# Fitting a Minibinder to a BlaI/MecI/CopY Regulator

The surface covered by the binder consisted of short stretches of helix and neighboring strands and loops, where basic side chains lay among threonines, tyrosines and aliphatic groups. It belonged to a BlaI/MecI/CopY family transcriptional regulator from Saprospirales. All structures and binding effects described here were computed, and none was tested by experiment.

Target sequence: MTDRKPTDAELEVLRILWEHGPSSVRFVNEALSKNREVVYTTTLKMMQVMTEKKGFLKRDTSDRTHLYEALLTQEQVQQNMFDRMLDSVFQGSPLKLVVQALGHENTSLEDLEAIKEIISQLEKEKQ

Starting binder, a helical design of 68 residues: MSRFRRDFSEEFLKKLDDIFYDAEDGEIDDHELVSALKDLYNDGDVSDPERKEVKREIDGLLEFIEEE

Modelled complex:
Amino acid sequence: MTDRKPTDAELEVLRILWEHGPSSVRFVNEALSKNREVVYTTTLKMMQVMTEKKGFLKRDTSDRTHLYEALLTQEQVQQNMFDRMLDSVFQGSPLKLVVQALGHENTSLEDLEAIKEIISQLEKEKQ
Amino acid sequence: MSRFRRDFSEEFLKKLDDIFYDAEDGEIDDHELVSALKDLYNDGDVSDPERKEVKREIDGLLEFIEEE
């Protein structure tokens, strides 16, 4: 059974592949190395495990340099992380999570206006 | 940004890159990769920083092999 909950290190690999598309181990390792020390062999084995055992990536072997592509989408990962946070931290309460998110310092007035419109549309649909 | 590589000779980097290319395209398996890196580690022409880098690569690989 595939594990649908990537580790933090695996999520870093996924983010690189989401941004850059199909990529080699060398490319991913160089991107990871911009932020922290990670040796090539660690990156190689992690991506092989993500492909062969976890099902998070697929590998194209048509060329000597294998290219890896994410099978997990950003939306799937976001939904899984949202669900875990909702259940474990916010006691299954979507309201509590939304209130916390709206209070975040990065929430702009433009964001709030957009959210008000969404709420208005949802209210109309309930009529 | 090759800050790890600024102290490394071009000859060392080429040898290391060749080993990694063989691992990427499936020409060598994990055991052969460990062996190739150990041979490079014991190469009389590698400098102390180069040897330390190869040691880090071997250690990174061995952690995953033990998880089989």
């Amino acid at each position: 059974m595939t594990d649908r909950k990537p580790t933090d290190a695996e999520l870093e690999v996924l983010r690189i592949l989401w941004e850059h598309g199909p990529s080699s181990v060398r490319f991913v390792n160089e991107a990871l190395s911009k932020n922290r020390e990670v040796v090539y062999t660690t990156t190689l084995k992690m991506m092989q495990v993500m492909t062969e055992k976890k099902g998070f990536l697929k590998r194209d072997t048509s060329d000597r340099t294998h290219l890896y592509e994410a099978l997990l989408t950003q939306e799937q990962v976001q939904q899984n992380m949202f669900d875990r946070m909702l259940d474990s931290v916010f006691q299954g309460s979507p309201l509590k999570l939304v209130v916390q998110a709206l209070g975040h310092e990065n929430t702009s007035l433009e964001d709030l206006e957009a959210i008000k419109e969404i709420i208005s549309q949802l209210e109309k649909e309930k009529q | 940004m090759s800050r790890f590589r600024r102290d490394f000779s071009e000859e060392f980097l080429k040898k290391l890159d060749d080993i990694f290319y063989d691992a990427e395209d499936g020409e060598i398996d994990d055991h052969e990769l460990v062996s190739a890196l150990k041979d490079l580690y014991n190469d009389g022409d590698v400098s102390d920083p180069e040897r330390k880098e190869v040691k880090r690569e071997i250690d990174g690989l061995l952690e995953f092999i033990e998880e089989e």

Each mutant was made from and compared with the current lead, the best design up to that point. Mutated residues always belong to the binder, and their partners are labeled as the target's.

## The two contact helices

The first mutant carried valine in place of Phe4, methionine in place of Glu24 and histidine in place of Phe64. Phe4 had touched target Glu37. Glu24, on helix 2, had paired with target Arg26 and hydrogen-bonded to Tyr40 and His66, while Phe64, on helix 4, had covered target Thr42, Lys45, Met46 and Val49. Predicted affinity fell sharply, and no reliable pose emerged. Losing both a charged anchor and a hydrophobic one may have been responsible.

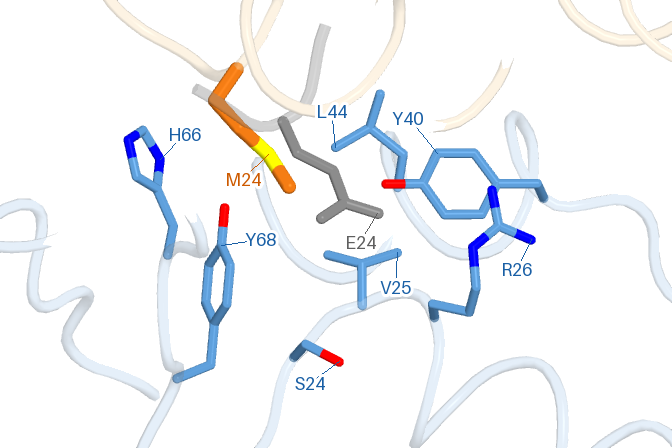
Methionine (orange) in place of Glu24 (gray), with target residues including Arg26, Tyr40 and His66 in blue. The close-ups each come from a single predicted structure, whose polar contacts are dashed; the text goes by what most predictions agree on, which may be fewer bonds.

Next came asparagine in place of Phe20 and alanine in place of both Glu27 and Gly60. Phe20 had rested on target Tyr40; the others had made only glancing contacts. Predicted affinity dropped steeply, leaving the binder's placement uncertain. Lost aromatic packing was a plausible cause.

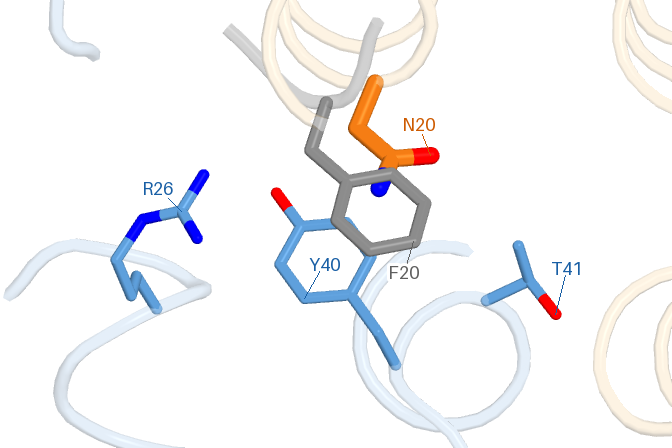
Asparagine in place of Phe20, near target Arg26, Tyr40 and Thr41.

Another mutant combined tryptophan in place of Phe4, asparagine in place of Asp25, methionine in place of Leu61 and leucine in place of Phe64. Asp25 had paired with target Arg64, and Leu61 had lain beside Phe64 against target Thr41 and Lys45. Predicted affinity fell. In a shifted pose, Trp4 had no steady partner and Asn25 hydrogen-bonded to target His66. Met61 retained only target Thr41 and Leu64 only target Lys45, suggesting that helix 4 packed too thinly.

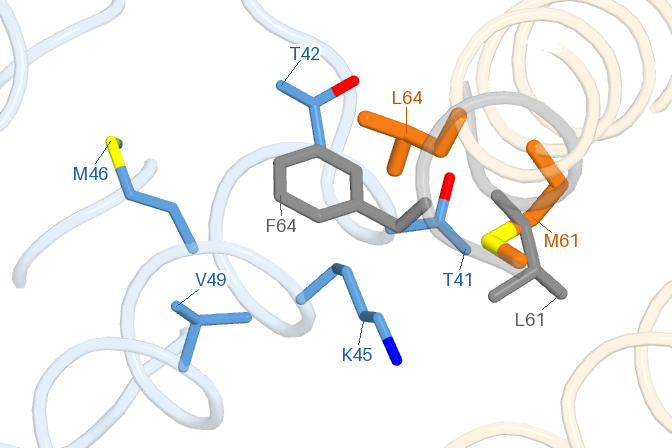
Leucine in place of Phe64 and methionine in place of Leu61, near target Thr41, Lys45 and Val49.

## The target's His66 loop and Thr41 helix

Glutamate in place of Asp17 was tried with valine in place of Asp25 and serine in place of Glu67. The aspartates had formed salt bridges with target Arg26 and Arg64, respectively; Glu67 had lacked a steady partner. Predicted affinity rose, and this mutant became the current lead. Glu17 kept its bridge, and Val25 settled against target His66. The binder shifted, bringing Glu24 against target Leu44 and trading Leu61's backbone hydrogen bond for others from Ala23 and Gly60 to target Gln48 and Thr42. This reseating may explain the gain, though no single mutation could be credited.

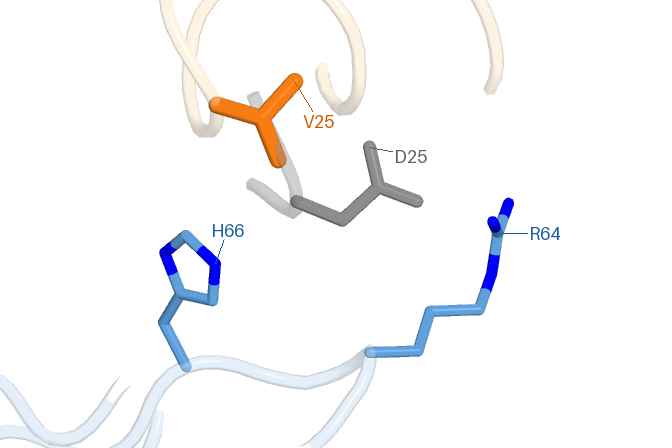
Valine in place of Asp25, beside target Arg64 and His66.

The following mutant had tyrosine in place of Arg5, alanine in place of Ser35 and asparagine in place of Glu57. Only Glu57 had been steadily engaged, packing along target Val39, Tyr40 and Thr41 and hydrogen-bonding to the latter two. Predicted affinity was essentially unchanged, and the mutations were not kept. Asn57 preserved the bonds to the target backbone, so a negative charge there seemed dispensable.

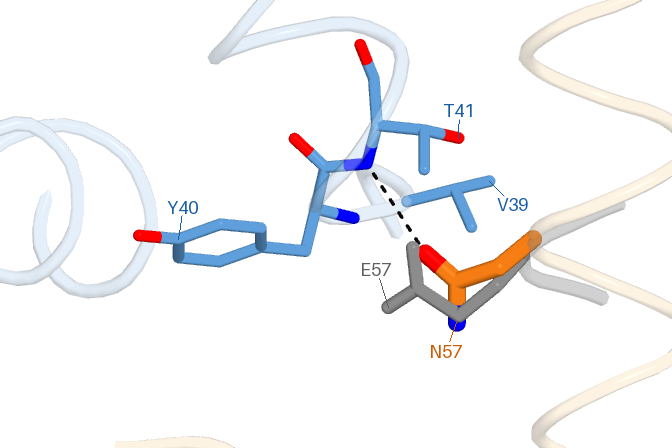
Asparagine in place of Glu57, beside target Val39, Tyr40 and Thr41.

Arginine in place of Glu24 accompanied leucine in place of Gly60 and aspartate in place of Glu68. Glu24 had touched target Leu44 and His66, Gly60 had bonded to target Thr42, and Glu68 had grazed target Val49. A large fall in predicted affinity followed, with no dependable pose. Arginine may have been repelled by the basic surface, and leucine may have crowded the closely approaching helices.

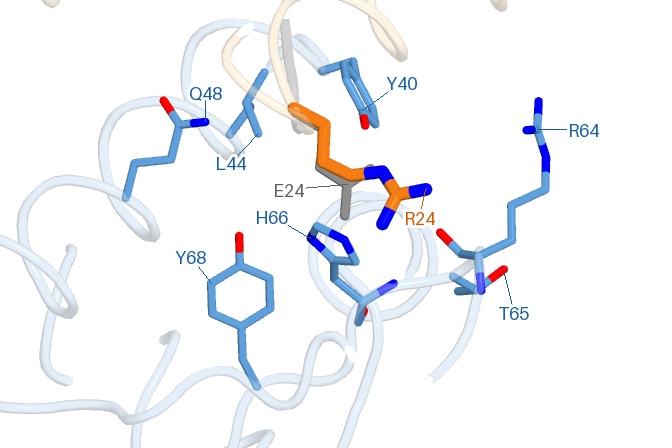
Arginine in place of Glu24, overlaid on the earlier pose near target Leu44, Arg64 and His66.

The next combination was asparagine in place of both Ala23 and Glu57, methionine in place of Leu33 and alanine in place of Gly60. The backbones of Ala23 and Gly60 had bonded to target Gln48 and Thr42, while Glu57 had gripped target Thr41, which Leu33 only brushed. Predicted affinity rose, making this the current lead. Asn23 hydrogen-bonded to target Lys45, Asn57 bonded to target Thr41, and Ala60 nestled against target Val39 and Thr41; Met33 remained peripheral. Binder Tyr21 and Glu24 gained hydrogen bonds to the target's Arg64 backbone and Tyr68, respectively. A snugly fitting methyl group and added polar bonds probably shared the credit.

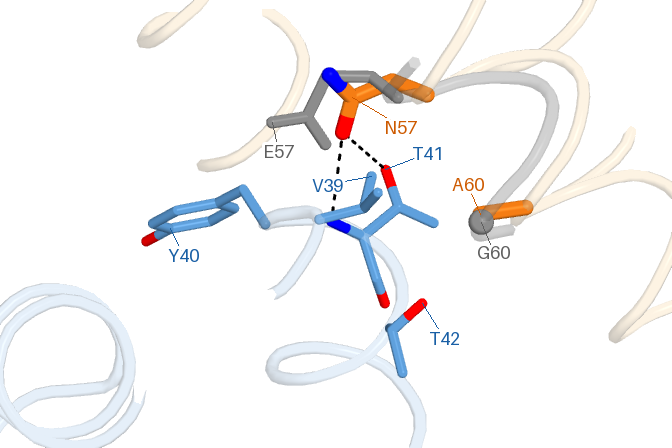
Asparagine in place of Glu57 and alanine in place of Gly60, along target Val39 to Thr42.

## Helix 2 around target Tyr40

Leucine in place of both Met1 and Tyr21 was combined with glutamine in place of Arg5 and tyrosine in place of Phe20. Only the aromatic residues had held steady contacts, Phe20 with target Tyr40 and Tyr21 with target Arg64. Predicted affinity fell. Tyr20 still met target Tyr40, but Leu21 could not reproduce the tyrosine's hydrogen bond. New salt bridges from binder Asp22 and Glu27 to target Arg64 apparently did not compensate.

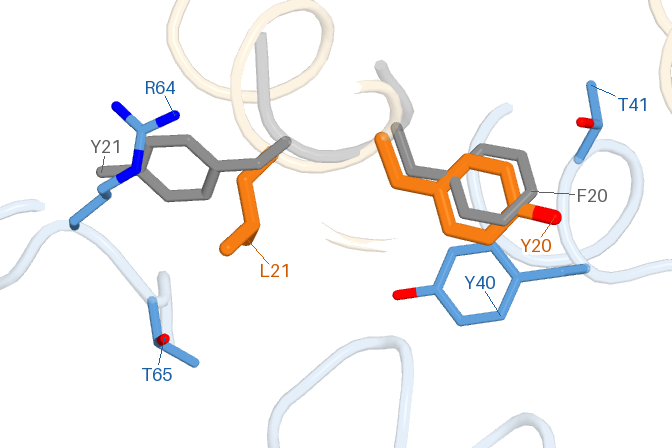
Tyrosine in place of Phe20 and leucine in place of Tyr21, near target Tyr40 and Arg64.

Aspartate in place of Phe20 came with valine in place of Asp30 and isoleucine in place of Phe64. Phe20 had leaned on target Tyr40, while Asp30 had paired with target Lys45 and Phe64 had packed against it. Predicted affinity plunged, and no clear pose remained. Removing two rings and a salt bridge probably stripped away too much support.

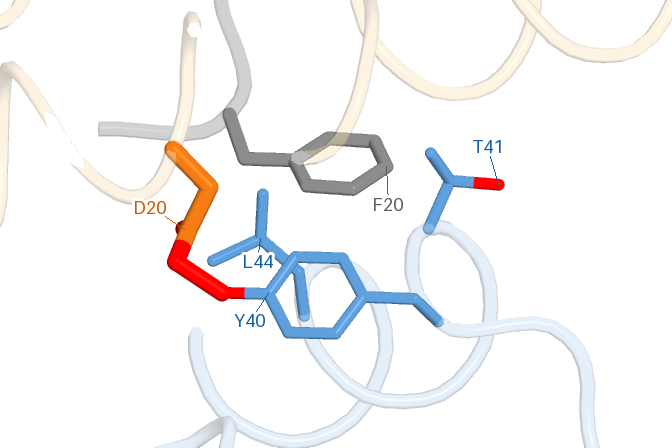
Aspartate in place of Phe20, near target Tyr40, Thr41 and Leu44.

A further mutant had leucine in place of Met1, histidine in place of Phe20, arginine in place of Glu24 and asparagine in place of Leu61. Met1 had been free; the others had touched target Tyr40, Tyr68 and Thr41, respectively. The fall in predicted affinity was large, and the pose was unresolved. Charge reversal and more polar packing groups were both plausible causes.

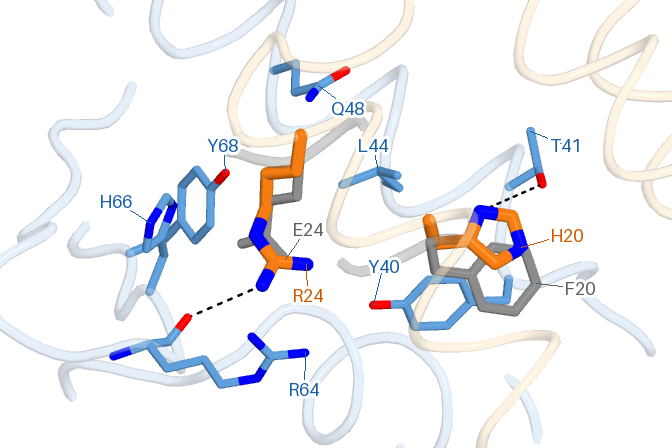
Arginine in place of Glu24 and histidine in place of Phe20, near target Tyr40, Leu44 and Tyr68.

## The target's Leu44 and Tyr68 patch

Histidine in place of Glu17 and lysine in place of Glu24 were joined by phenylalanine in place of Arg56 and valine in place of Leu61. Glu17 and Arg56 had formed salt bridges with target Arg26 and Glu37, Glu24 had bonded to target Tyr68, and Leu61 had touched target Thr41 and Lys45. Predicted affinity fell steeply. The binder could not be placed reliably, perhaps because its charges no longer complemented the target's.

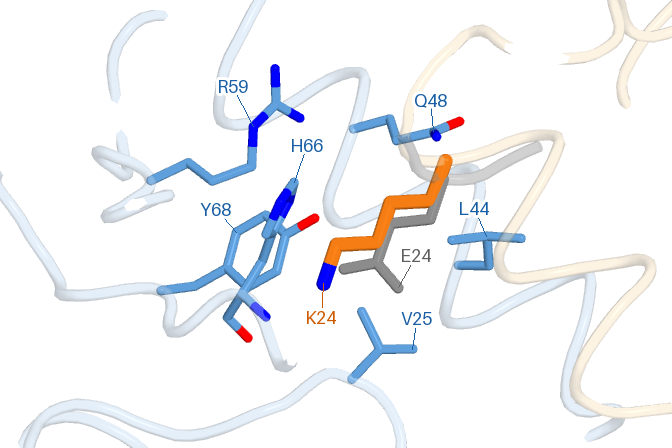
Lysine in place of Glu24, overlaid on the earlier pose near target Leu44, Arg59 and Tyr68.

Glutamine in place of Glu24 was tested with phenylalanine in place of Leu61 and leucine in place of Glu68. Glu24 had lain against target Leu44 and Tyr68, Leu61 against target Thr41 and Lys45, and Glu68 just within reach of target Lys53. Predicted affinity dropped sharply, without a credible pose. Glutamine preserved length but removed charge, which may have mattered, as may the bulk of Phe61.

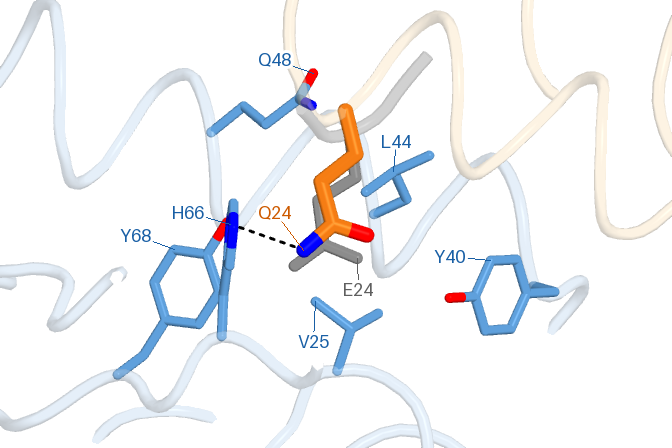
Glutamine in place of Glu24, near target Leu44, His66 and Tyr68.

Another mutant carried aspartate in place of both Phe20 and Glu24, tryptophan in place of Val25 and glutamine in place of Glu68. The first three had contacted target Tyr40, Tyr68 and His66, respectively. Predicted affinity fell. In a shifted pose, Asp20 met target Leu44, Trp25 lay on target Arg64 and Gln68 hydrogen-bonded to target Lys53. Asp24 had no steady partner, suggesting that reach mattered as well as charge.

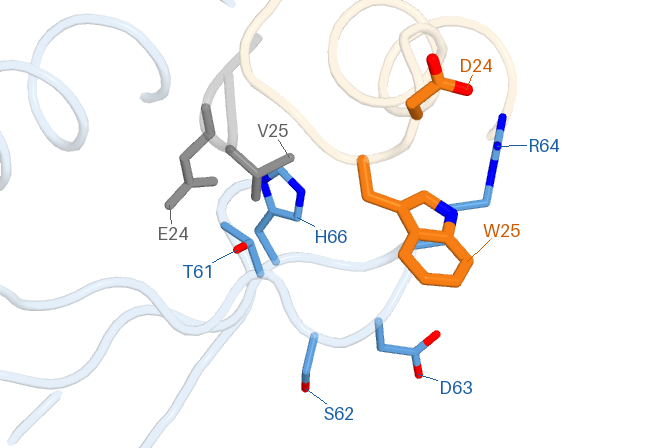
Aspartate in place of Glu24 and tryptophan in place of Val25, near target Arg64 and His66, with the old binder overlaid on the new pose.

Next were aspartate in place of Glu17, valine in place of Glu24, leucine in place of Arg56 and asparagine in place of Ala60. The original residues had engaged target Arg26, Tyr68, Glu37 and Val39, respectively. Predicted affinity fell far below that of the current lead, and the pose was uncertain. Lost polar bonds and crowding at binder position 60 were likely contributors.

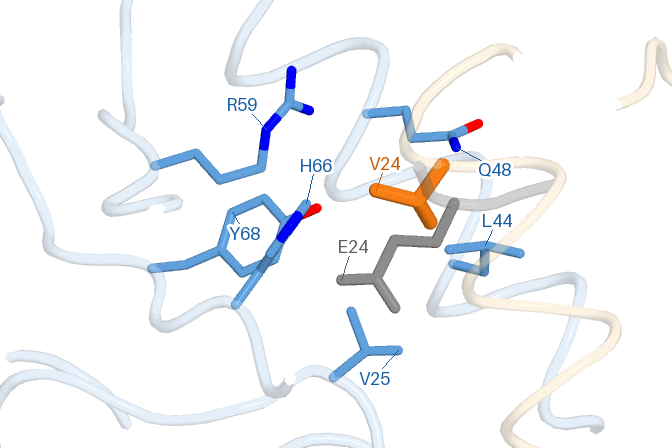
Valine in place of Glu24, near target Leu44, His66 and Tyr68.

Serine in place of Asn23 accompanied lysine in place of Glu24 and valine in place of Leu61. Asn23 and Leu61 had both contacted target Lys45, and Glu24 had bonded to target Tyr68. Predicted affinity fell sharply. Ser23 kept its hydrogen bond, and Lys24 reached the backbone of target Arg64. However, Lys24 missed target Tyr68, Val61 missed target Lys45, and binder Tyr21 lost its hydrogen bond, losses that seemed to outweigh the gains.

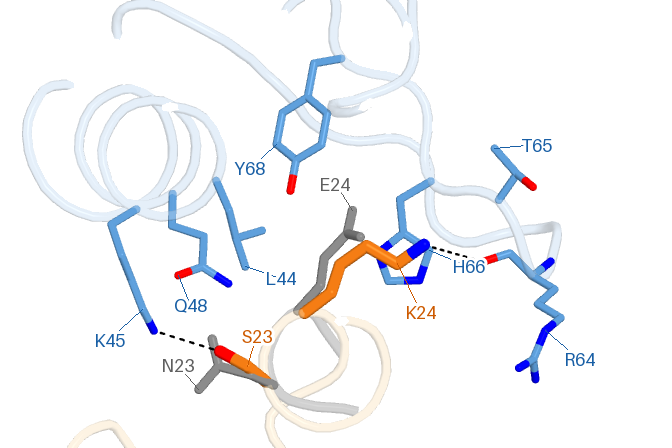
Lysine in place of Glu24 and serine in place of Asn23, near target Lys45, Arg64 and Tyr68.

## Helix 4 and the target surface from Glu37 to Lys53

Histidine in place of Phe20 and tryptophan in place of Tyr21 were combined with glutamate in place of Arg56 and isoleucine in place of Asn57. The rings had touched target Tyr40 and Arg64, Arg56 had paired with target Glu37, and Asn57 had bonded to target Thr41. Predicted affinity plunged, with no trustworthy pose. Glu56 probably faced a like charge, and isoleucine offered no side-chain hydrogen bonds.

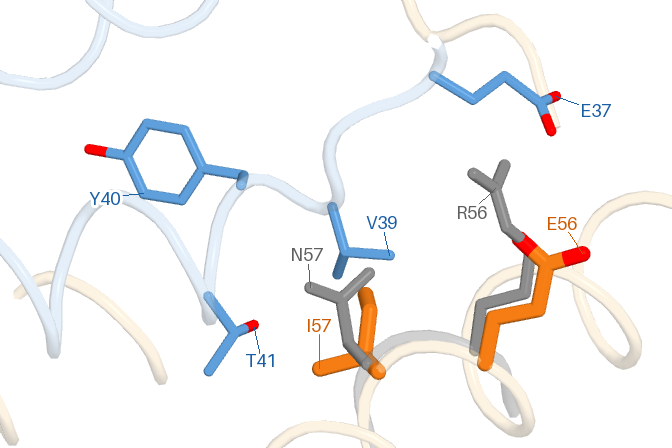
Isoleucine in place of Asn57 and glutamate in place of Arg56, near target Glu37, Val39 and Thr41.

Arginine in place of Tyr21 came with threonine in place of Val25, tyrosine in place of Ala60 and isoleucine in place of Phe64. These positions had packed against target Arg64, His66, Thr41 and Val49, respectively. A steep fall in predicted affinity resulted, and no pose was convincing. Among several possible causes, tyrosine may have overfilled the space that held alanine.

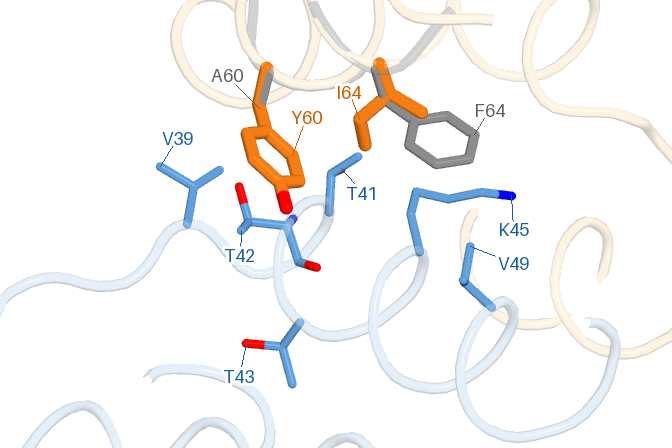
Tyrosine in place of Ala60 and isoleucine in place of Phe64, overlaid on the earlier pose near target Val39, Thr41 and Val49.

Another mutant had glutamine in place of Arg5, isoleucine in place of Glu24 and glycine in place of Asn57. Arg5 had been unengaged, whereas Glu24 and Asn57 had hydrogen-bonded to target Tyr68 and Thr41. Predicted affinity fell greatly. The binder adopted a different pose, with Gln5 on target Arg26, Ile24 among target Lys45, Val49, Glu52 and Lys53, and Gly57 scarcely in contact. The two polar anchors had probably helped set its orientation.

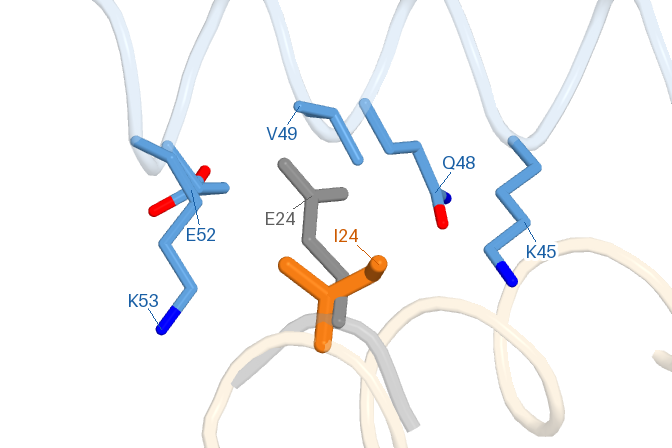
Isoleucine in place of Glu24, near target Lys45, Val49 and Lys53, with the old binder overlaid on the new pose.

Glycine in place of Glu24 was tried with serine in place of Asp30 and proline in place of Phe64. Glu24 had contacted target Leu44 and Tyr68, and the other two had shared target Lys45. Predicted affinity dropped sharply, leaving no well-defined complex. Besides removing contacts, glycine and proline may have destabilized both contact helices.

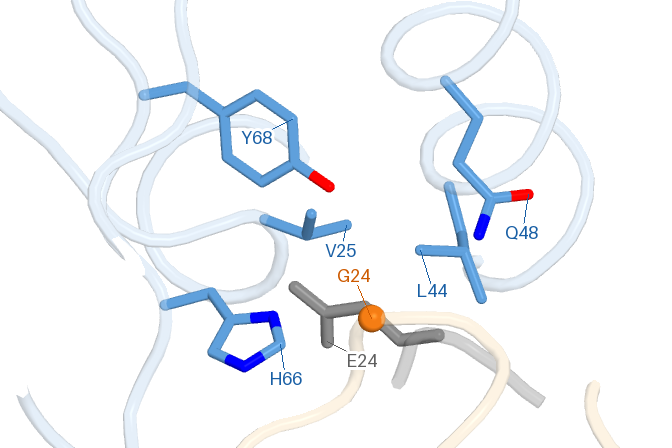
Glycine in place of Glu24, near target Leu44, His66 and Tyr68.

## The assembled interface

The best design combined the two accepted sets of mutations: Glu17, Val25 and Ser67, followed by Asn23, Met33, Asn57 and Ala60. Its predicted affinity was far above that of the starting binder, and its interface was modeled with confidence.

Final binder: MSRFRRDFSEEFLKKLEDIFYDNEVGEIDDHEMVSALKDLYNDGDVSDPERKEVKRNIDALLEFIESE

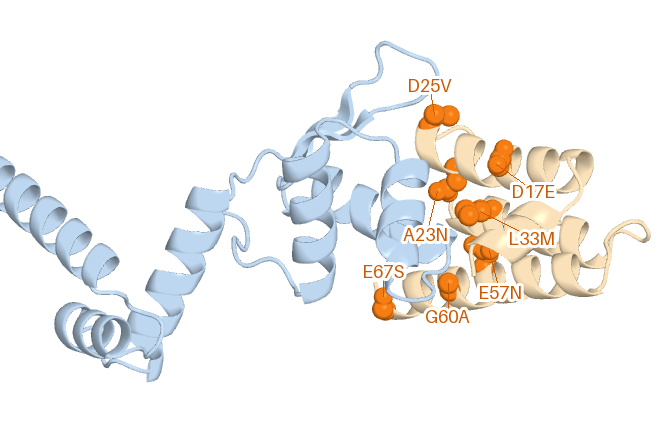
The final complex, with the target pale blue, the binder pale orange and side chains that differ from the start as orange spheres.

Because mutations always came in groups, preferences at single positions remained inferences. On binder helix 2, the predictions favored an acid at 17 for target Arg26, phenylalanine at 20 for target Tyr40, tyrosine at 21 for target Arg64 and valine at 25 for target His66. Glutamate at 24 suited target Leu44 and Tyr68, and every mutant that replaced it lost predicted affinity. Binder Asn23 and Asp30 supplied polar partners for target Lys45.

On helix 4, the predictions favored arginine at 56 for target Glu37, a hydrogen-bonding side chain at 57 for target Thr41 and a small residue at 60. Leucine at 61 and phenylalanine at 64 covered target Thr41, Lys45 and Val49. The models argued against shortening, neutralizing or reversing the acid at 24, putting anything larger than alanine at 60, and giving up the phenyl rings at 20 and 64.